Interviewer: The site on this target, a response regulator transcription factor from Ferrimicrobium, mixes nonpolar side chains with arginines and acids. A binder has to cover the greasy surface without stranding the charges around it.

The target sequence is: MATILLVTDSPELEEELASTLDADEHTLYALREGREVRAVAQEIQPDVVILDSQIGSMGGIAVCIDLRLEADAGRLEPTRIILLLDRRADVFTARRSGADGYLVKPLNLLMLSDAVETVLDGNLFLDNSYRPLDGSRAVEEASTLVADGK

The starting minibinder, 68 residues long, is: SGEEEELEKEIEEVTAKIYDAVVKFIREKLGKKEFRKLKKFIEEALEKYGDPDIKDLLNLLEFYFENN

Computed backbone of the complex, before any changes:
């Protein structure tokens, strides 16, 4: 059992993830504003923060960088961070942000549970790795169904 | 095409430079003059490339300047 802070401005995503995390018996807090995350994290000291990359006021990657910089400065207790990405192209910046894991949408809920357990154990969850330069979208045009994806 | 791969590589290079500059700005607690210069650079890059990661870095820069 862990305390999880979920940050997304999608009510549908929040409900879907909350159902999965409640079934795993985690304590869940939810926010819809990225700019509020630092203050709430200081108050509740979550074991894991799950950040949707698409939050209108301040995106999840920016929040991840903020939390890491504050922890490095000693103003925040370090926390585990999982990013939810809309695109494989975001993986490059997500890796620089210092997140402990990332998942690319559409989400596999078994992978979400696995990602949470992995980062709680002190390990990284980076299985959705992508090399944009080598696997560019243009190269995949010749592949029929798969070319649509890159 | 090779042109798309070249553009993607260019965007990645610019984004990495912006990332390093924003982190430096925050860590060194740089002031108003440096904020204006960096913001202008990021805005020009955002206008040229339209990349969501560049937008996120601008948002982070503005967040720190507003709260410090």
């Amino acid at each position: 059992m862990a305390t999880i802070l979920l940050v997304t401005d999608s009510p549908e995503l929040e409900e879907e993830l909350a159902s999965t995390l409640d079934a795993d018996e985690h304590t869940l807090y939810a926010l819809r504003e990225g700019r509020e995350v630092r203050a709430v994290a200081q108050e509740i000291q979550p074991d894991v923060v799950i950040l949707d990359s698409q939050i209108g006021s301040m995106g999840g990657i920016a929040v991840c960088i903020d939390l890491r910089l504050e922890a490095d400065a000693g103003r925040l207790e370090p926390t585990r961070i999982i990013l939810l990405l809309d695109r494989r192209a975001d993986v490059f910046t997500a890796r620089r942000s210092g997140a402990d894991g990332y998942l690319v949408k559409p989400l596999n809920l078994l992978m979400l549970s696995d990602a949470v357990e992995t980062v709680l154990d002190g390990n990284l969850f980076l299985d959705n790795s992508y090399r944009p330069l080598d696997g560019s979208r243009a190269v995949e045009e010749a592949s029929t169904l798969v070319a649509d994806g890159k | 095409s090779g042109e798309e791969e070249e553009l993607e590589k260019e965007i990645e290079e610019v984004t990495a430079k912006i990332y390093d500059a924003v982190v430096k700005f925050i860590r060194e607690k740089l002031g108003k003059k440096e904020f204006r210069k960096l913001k202008k650079f990021i805005e020009e890059a955002l206008e040229k490339y339209g990349d969501p990661d560049i937008k996120d870095l601008l948002n982070l820069l503005e967040f720190y300047f507003e709260n410090n």

How do they meet?

Designer: Mainly through the binder's first and third helices. All structures here are computed models, and the outcomes are predictions drawn from them, not measurements. Each round mutates the best binder so far, the template, and is compared with it.

Interviewer: What happens with E4D and F63M?

Designer: Predicted binding is reduced. Binder E4 has no stable partner, but F63, in helix 3, rests against target R35, R38, M58 and D66. Methionine may cover that patch less well than a flat ring, though the variant cannot be placed reliably enough to tell.

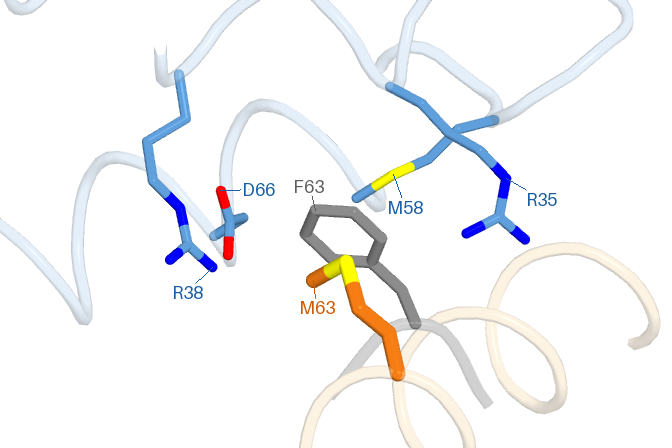
F63M beside target R35, R38, M58 and D66, with the old side chain gray, the new one orange and target residues blue. Dashes in these pictures mark polar contacts in a single prediction; the text follows the consensus of the predictions, so the two can differ.

Interviewer: And F63D with Y64L?

Designer: The pair is predicted to be deleterious. No dependable pose emerges, but aspartate would put negative charge near target D66, and leucine cannot make the hydrogen bonds that binder Y64 forms with target D66 and E70.

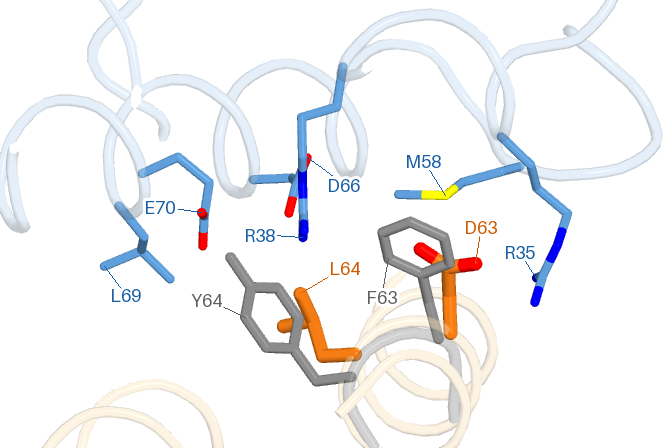
F63D and Y64L, overlaid on the template's pose, near target R35, R38, M58, D66 and E70.

Interviewer: What about K9R and D53E?

Designer: Predicted binding is essentially unchanged, so the template stays. Position 9 makes no lasting contact either way. In helix 3, the longer acid keeps the hydrogen bond to target T93 and now touches target D90, whose negative charge still opposes it. Binder Y19 also gains a hydrogen bond to the backbone of target S97.

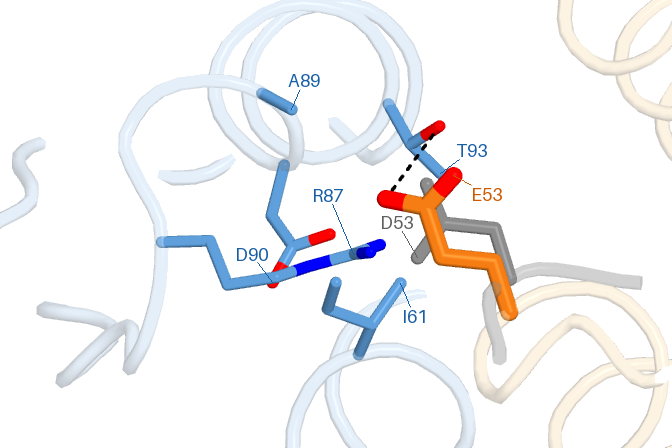
D53E near target R87, D90 and T93.

Interviewer: How do E4L, E12N and L60F fare?

Designer: Predicted affinity is lower, and the binding mode is uncertain. In the template, binder E12 only grazes target F92, while L60, in helix 3, nestles against target A62, I65 and D66. Phenylalanine may be too bulky there, but its effect is not isolated.

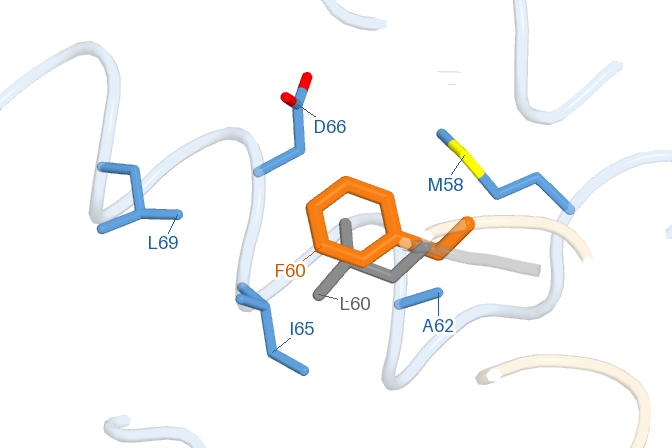
L60F near target A62, I65 and D66.

Interviewer: Next come E5R, D20T and F63H.

Designer: That variant is inferior by the score, with no reliable placement. Binder E5 has no regular partner, but threonine cannot keep the salt bridge from D20, in helix 1, to target R96. Histidine offers a smaller, more polar ring at 63. Either change could matter.

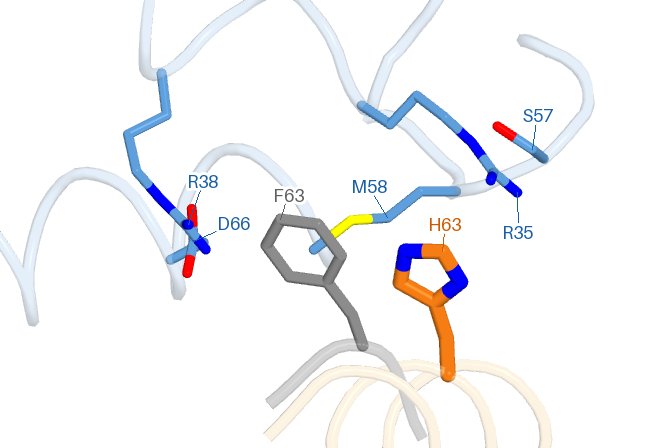
F63H near target R35, R38, M58 and D66.

Interviewer: And K9Y with F63Q?

Designer: Together they are predicted to impair binding. The new contacts are unresolved. Since binder K9 has no steady contact to lose, I suspect the exchange of the ring against target M58 for a polar amide.

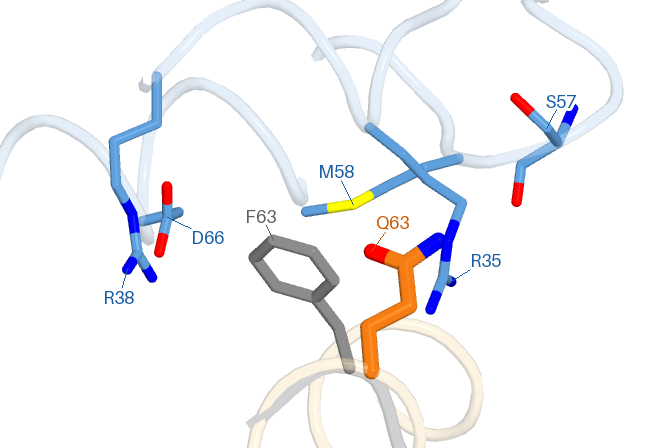
F63Q, overlaid on the template's pose, near target R35, R38, M58 and D66.

Interviewer: What do Y19F and F63R do?

Designer: They reduce predicted binding and leave the pose in doubt. Binder Y19, in helix 1, lies against target I65 and R96 and hydrogen bonds to the latter's backbone. Phenylalanine lacks its hydroxyl, while arginine at 63 could be repelled by target R35 and R38.

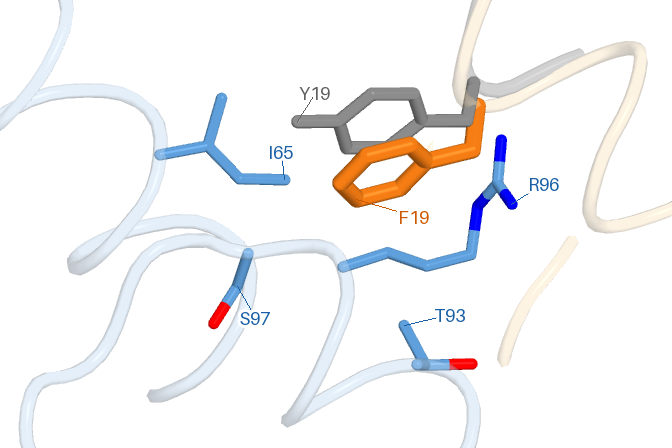
Y19F near target I65, T93, R96 and S97.

Interviewer: How about A16L and L57Y?

Designer: Predicted affinity is lower. Binder A16, in helix 1, sits against target F92, and L57, in helix 3, just brushes target I65. Larger side chains might hold the helices off the surface, though there is no trustworthy pose to confirm that.

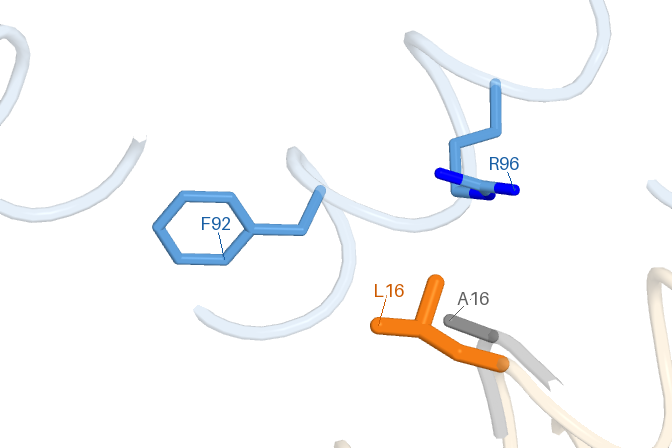
A16L near target F92 and R96.

Interviewer: And S1V, K9H and I26T?

Designer: This set is predicted to be deleterious. Of the original residues, only I26, in helix 1, engages the target, at L69. Threonine would bring a hydroxyl to that nonpolar spot, but the variant's placement is uncertain and so is the cause.

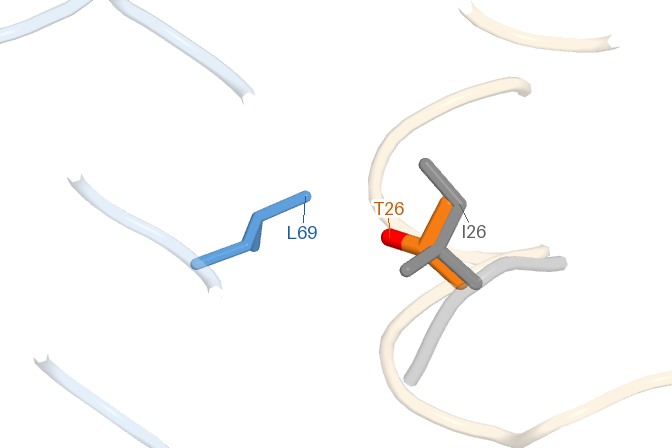
I26T near target L69.

Interviewer: What comes of Y19H, F63M and E66L?

Designer: Predicted binding is greatly reduced, with no convincing pose. Besides altering the aromatic residues at 19 and 63, the variant removes the acid in helix 3 that pairs with target R35. Binder F63 also touches that arginine, so the losses may compound.

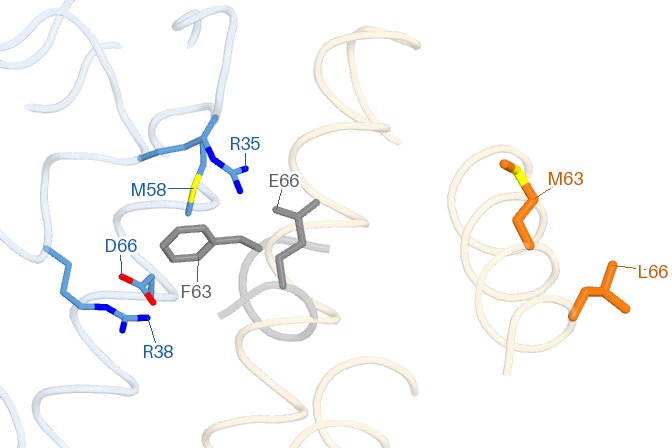
F63M and E66L, overlaid on the template's pose, near target R35, R38, M58 and D66.

Interviewer: What about K17I with Y19H?

Designer: Predicted affinity is much higher, and this becomes the template. Position 17 has no steady contact before or after. H19 still rests on target I65 and R96, without tyrosine's backbone hydrogen bond. Elsewhere, binder A16 gains contact with target R96, and binder D51 and D53 form salt bridges with target R87. The binder may settle differently, though neither mutation can be credited alone. The previous round also contains Y19H, which casts suspicion on its companions there.

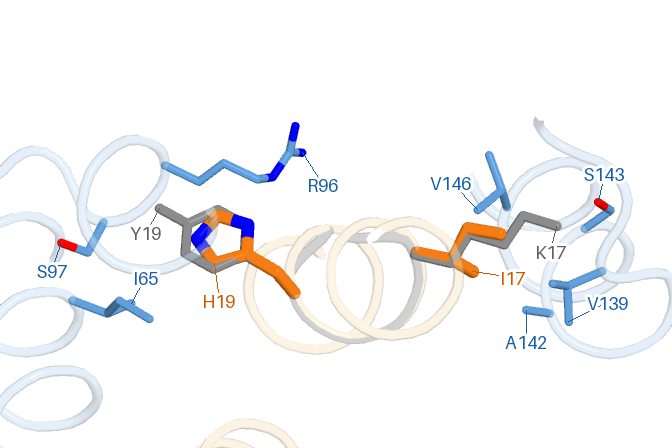
Y19H and K17I, with the old binder overlaid on the new pose, shown with target I65, R96, S97, V139 and V146.

Interviewer: From there, what do E12K and F41W do?

Designer: They are predicted to impair binding severely, and the pose becomes unreliable. In this template, E12 in helix 1 leans on target F92, and lysine reverses its charge. Binder F41, in helix 2, has no stable target contact, so tryptophan might act by disturbing the binder's own fold.

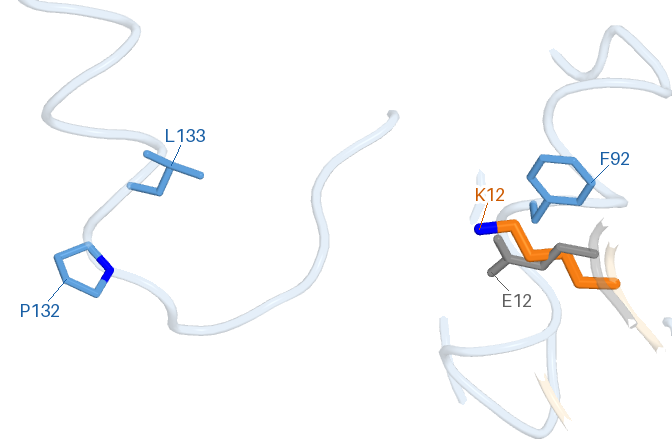
E12K near target F92, P132 and L133.

Interviewer: And L60F together with F63Q?

Designer: That is far inferior by the score. Binder L60 covers target A62, I65 and D66, and binder F63 covers target R35 and M58. The new contacts cannot be assigned, but crowding one position while making the next helical turn polar plausibly spoils the packing of helix 3.

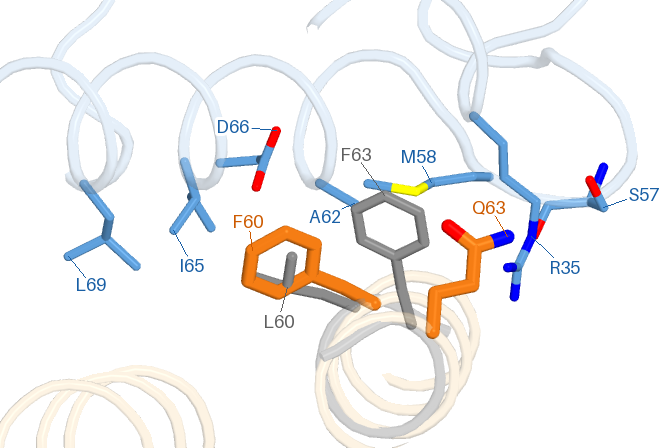
L60F and F63Q, overlaid on the template's pose, near target R35, M58, A62, I65 and D66.

Interviewer: How do E8F and E13K fare?

Designer: They are predicted to be neutral and are not kept. Neither helix 1 position holds a target contact before or after, which may be why such different chemistry is tolerated.

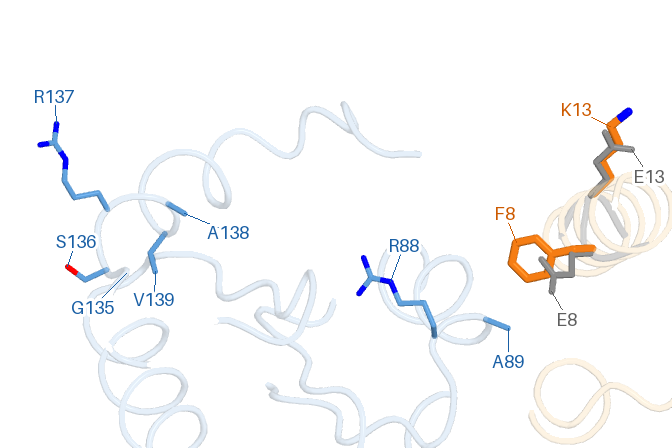
E13K and E8F, shown with target R88, A89, S136 and R137.

Interviewer: Next come R27K and Y64R.

Designer: Predicted binding is improved, and both enter the template. Where tyrosine hydrogen bonds to target D66 and E70, R64 forms salt bridges with them and a hydrogen bond to the D66 backbone. In helix 1, K27 keeps arginine's contact with target L69 but loses its salt bridge to target D72. The pairing at 64 may outweigh both that loss and the nearby positive charges of target R38 and R75, though the mutations are not tested separately.

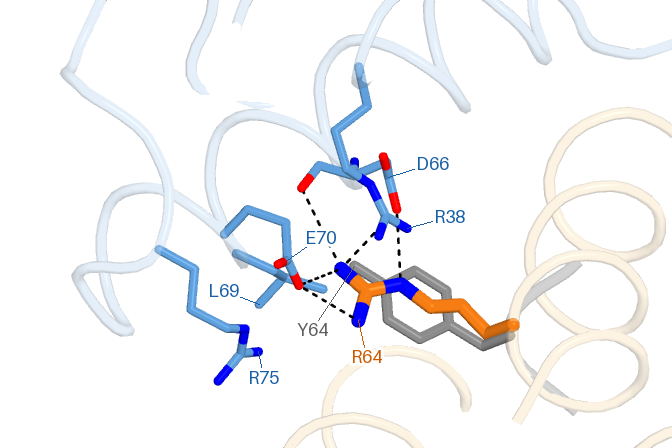
Y64R near target R38, D66, E70 and R75.

Interviewer: What happens with D51Q and D56Y?

Designer: Predicted affinity is much lower, and the variant has no dependable placement. Binder D51, in a loop, pairs with target R87, and glutamine lacks the charge. Binder D56, in helix 3, hydrogen bonds to the backbone of target G59, I61 and A62, at the start of a helix. A small acid suits the exposed amide groups at such a spot, and tyrosine is probably a poor substitute.

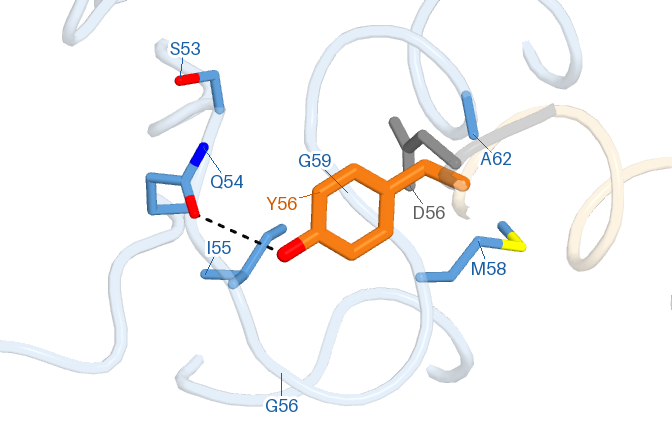
D56Y near target M58, G59 and A62.

Interviewer: And I26A, A45M and N68Q?

Designer: The combination is predicted to be beneficial and is carried forward. A26 only skims target L69, where isoleucine makes fuller contact. Positions 45, in helix 2, and 68, at the tail, have no steady target partner in either form. Binder F63 regains contact with target R38 and D66, but binder R64 loses its backbone hydrogen bond and binder K29 approaches the like charge of target R75. These mixed shifts do not explain the gain.

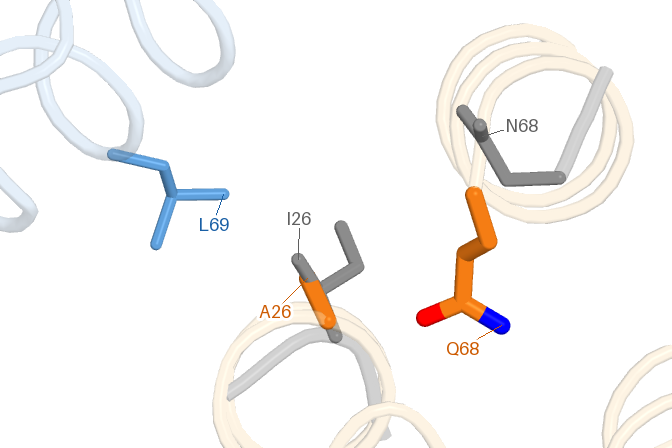
I26A and N68Q, shown with target L69.

Interviewer: Which design is best overall?

Designer: The one carrying K17I, Y19H, I26A, R27K, A45M, Y64R and N68Q. It is far superior to the start by the score, and its interface is modeled with confidence.

Its sequence is: SGEEEELEKEIEEVTAIIHDAVVKFAKEKLGKKEFRKLKKFIEEMLEKYGDPDIKDLLNLLEFRFENQ

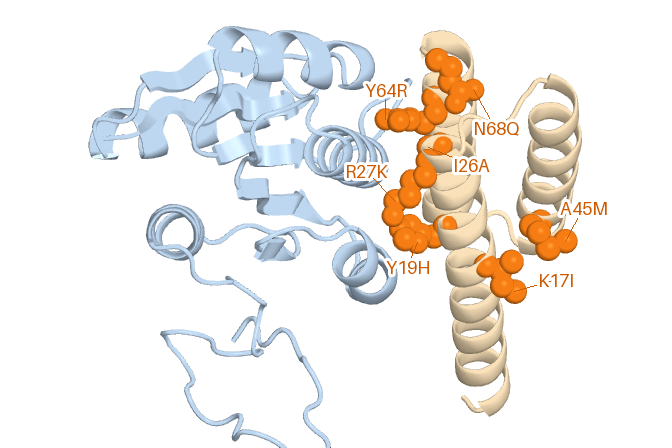
The whole final complex, with the target pale blue, the binder pale orange and side chains that differ from the start as orange spheres.

Interviewer: So what does this target want from a binder?

Designer: The predictions favor snug packing bordered by paired charges, although mutations come in groups, so each preference is an inference. On binder helix 3, they favor leucine at 60 against target A62 and I65, phenylalanine at 63 over target M58, and aspartate at 56 to meet the target's backbone. On helix 1, they favor a small residue at 16 against target F92 and histidine at 19, alongside I17, against target I65.

Around that core, the favored binder has acids at 20 for target R96, at 51 and 53 for target R87, and at 66 for target R35, plus arginine at 64 for target D66 and E70. A large side chain at 26 appears unnecessary. The predictions argue against replacing binder F63, enlarging 16 or 60, reversing the charge at 12, or removing the acids that have partners on the target.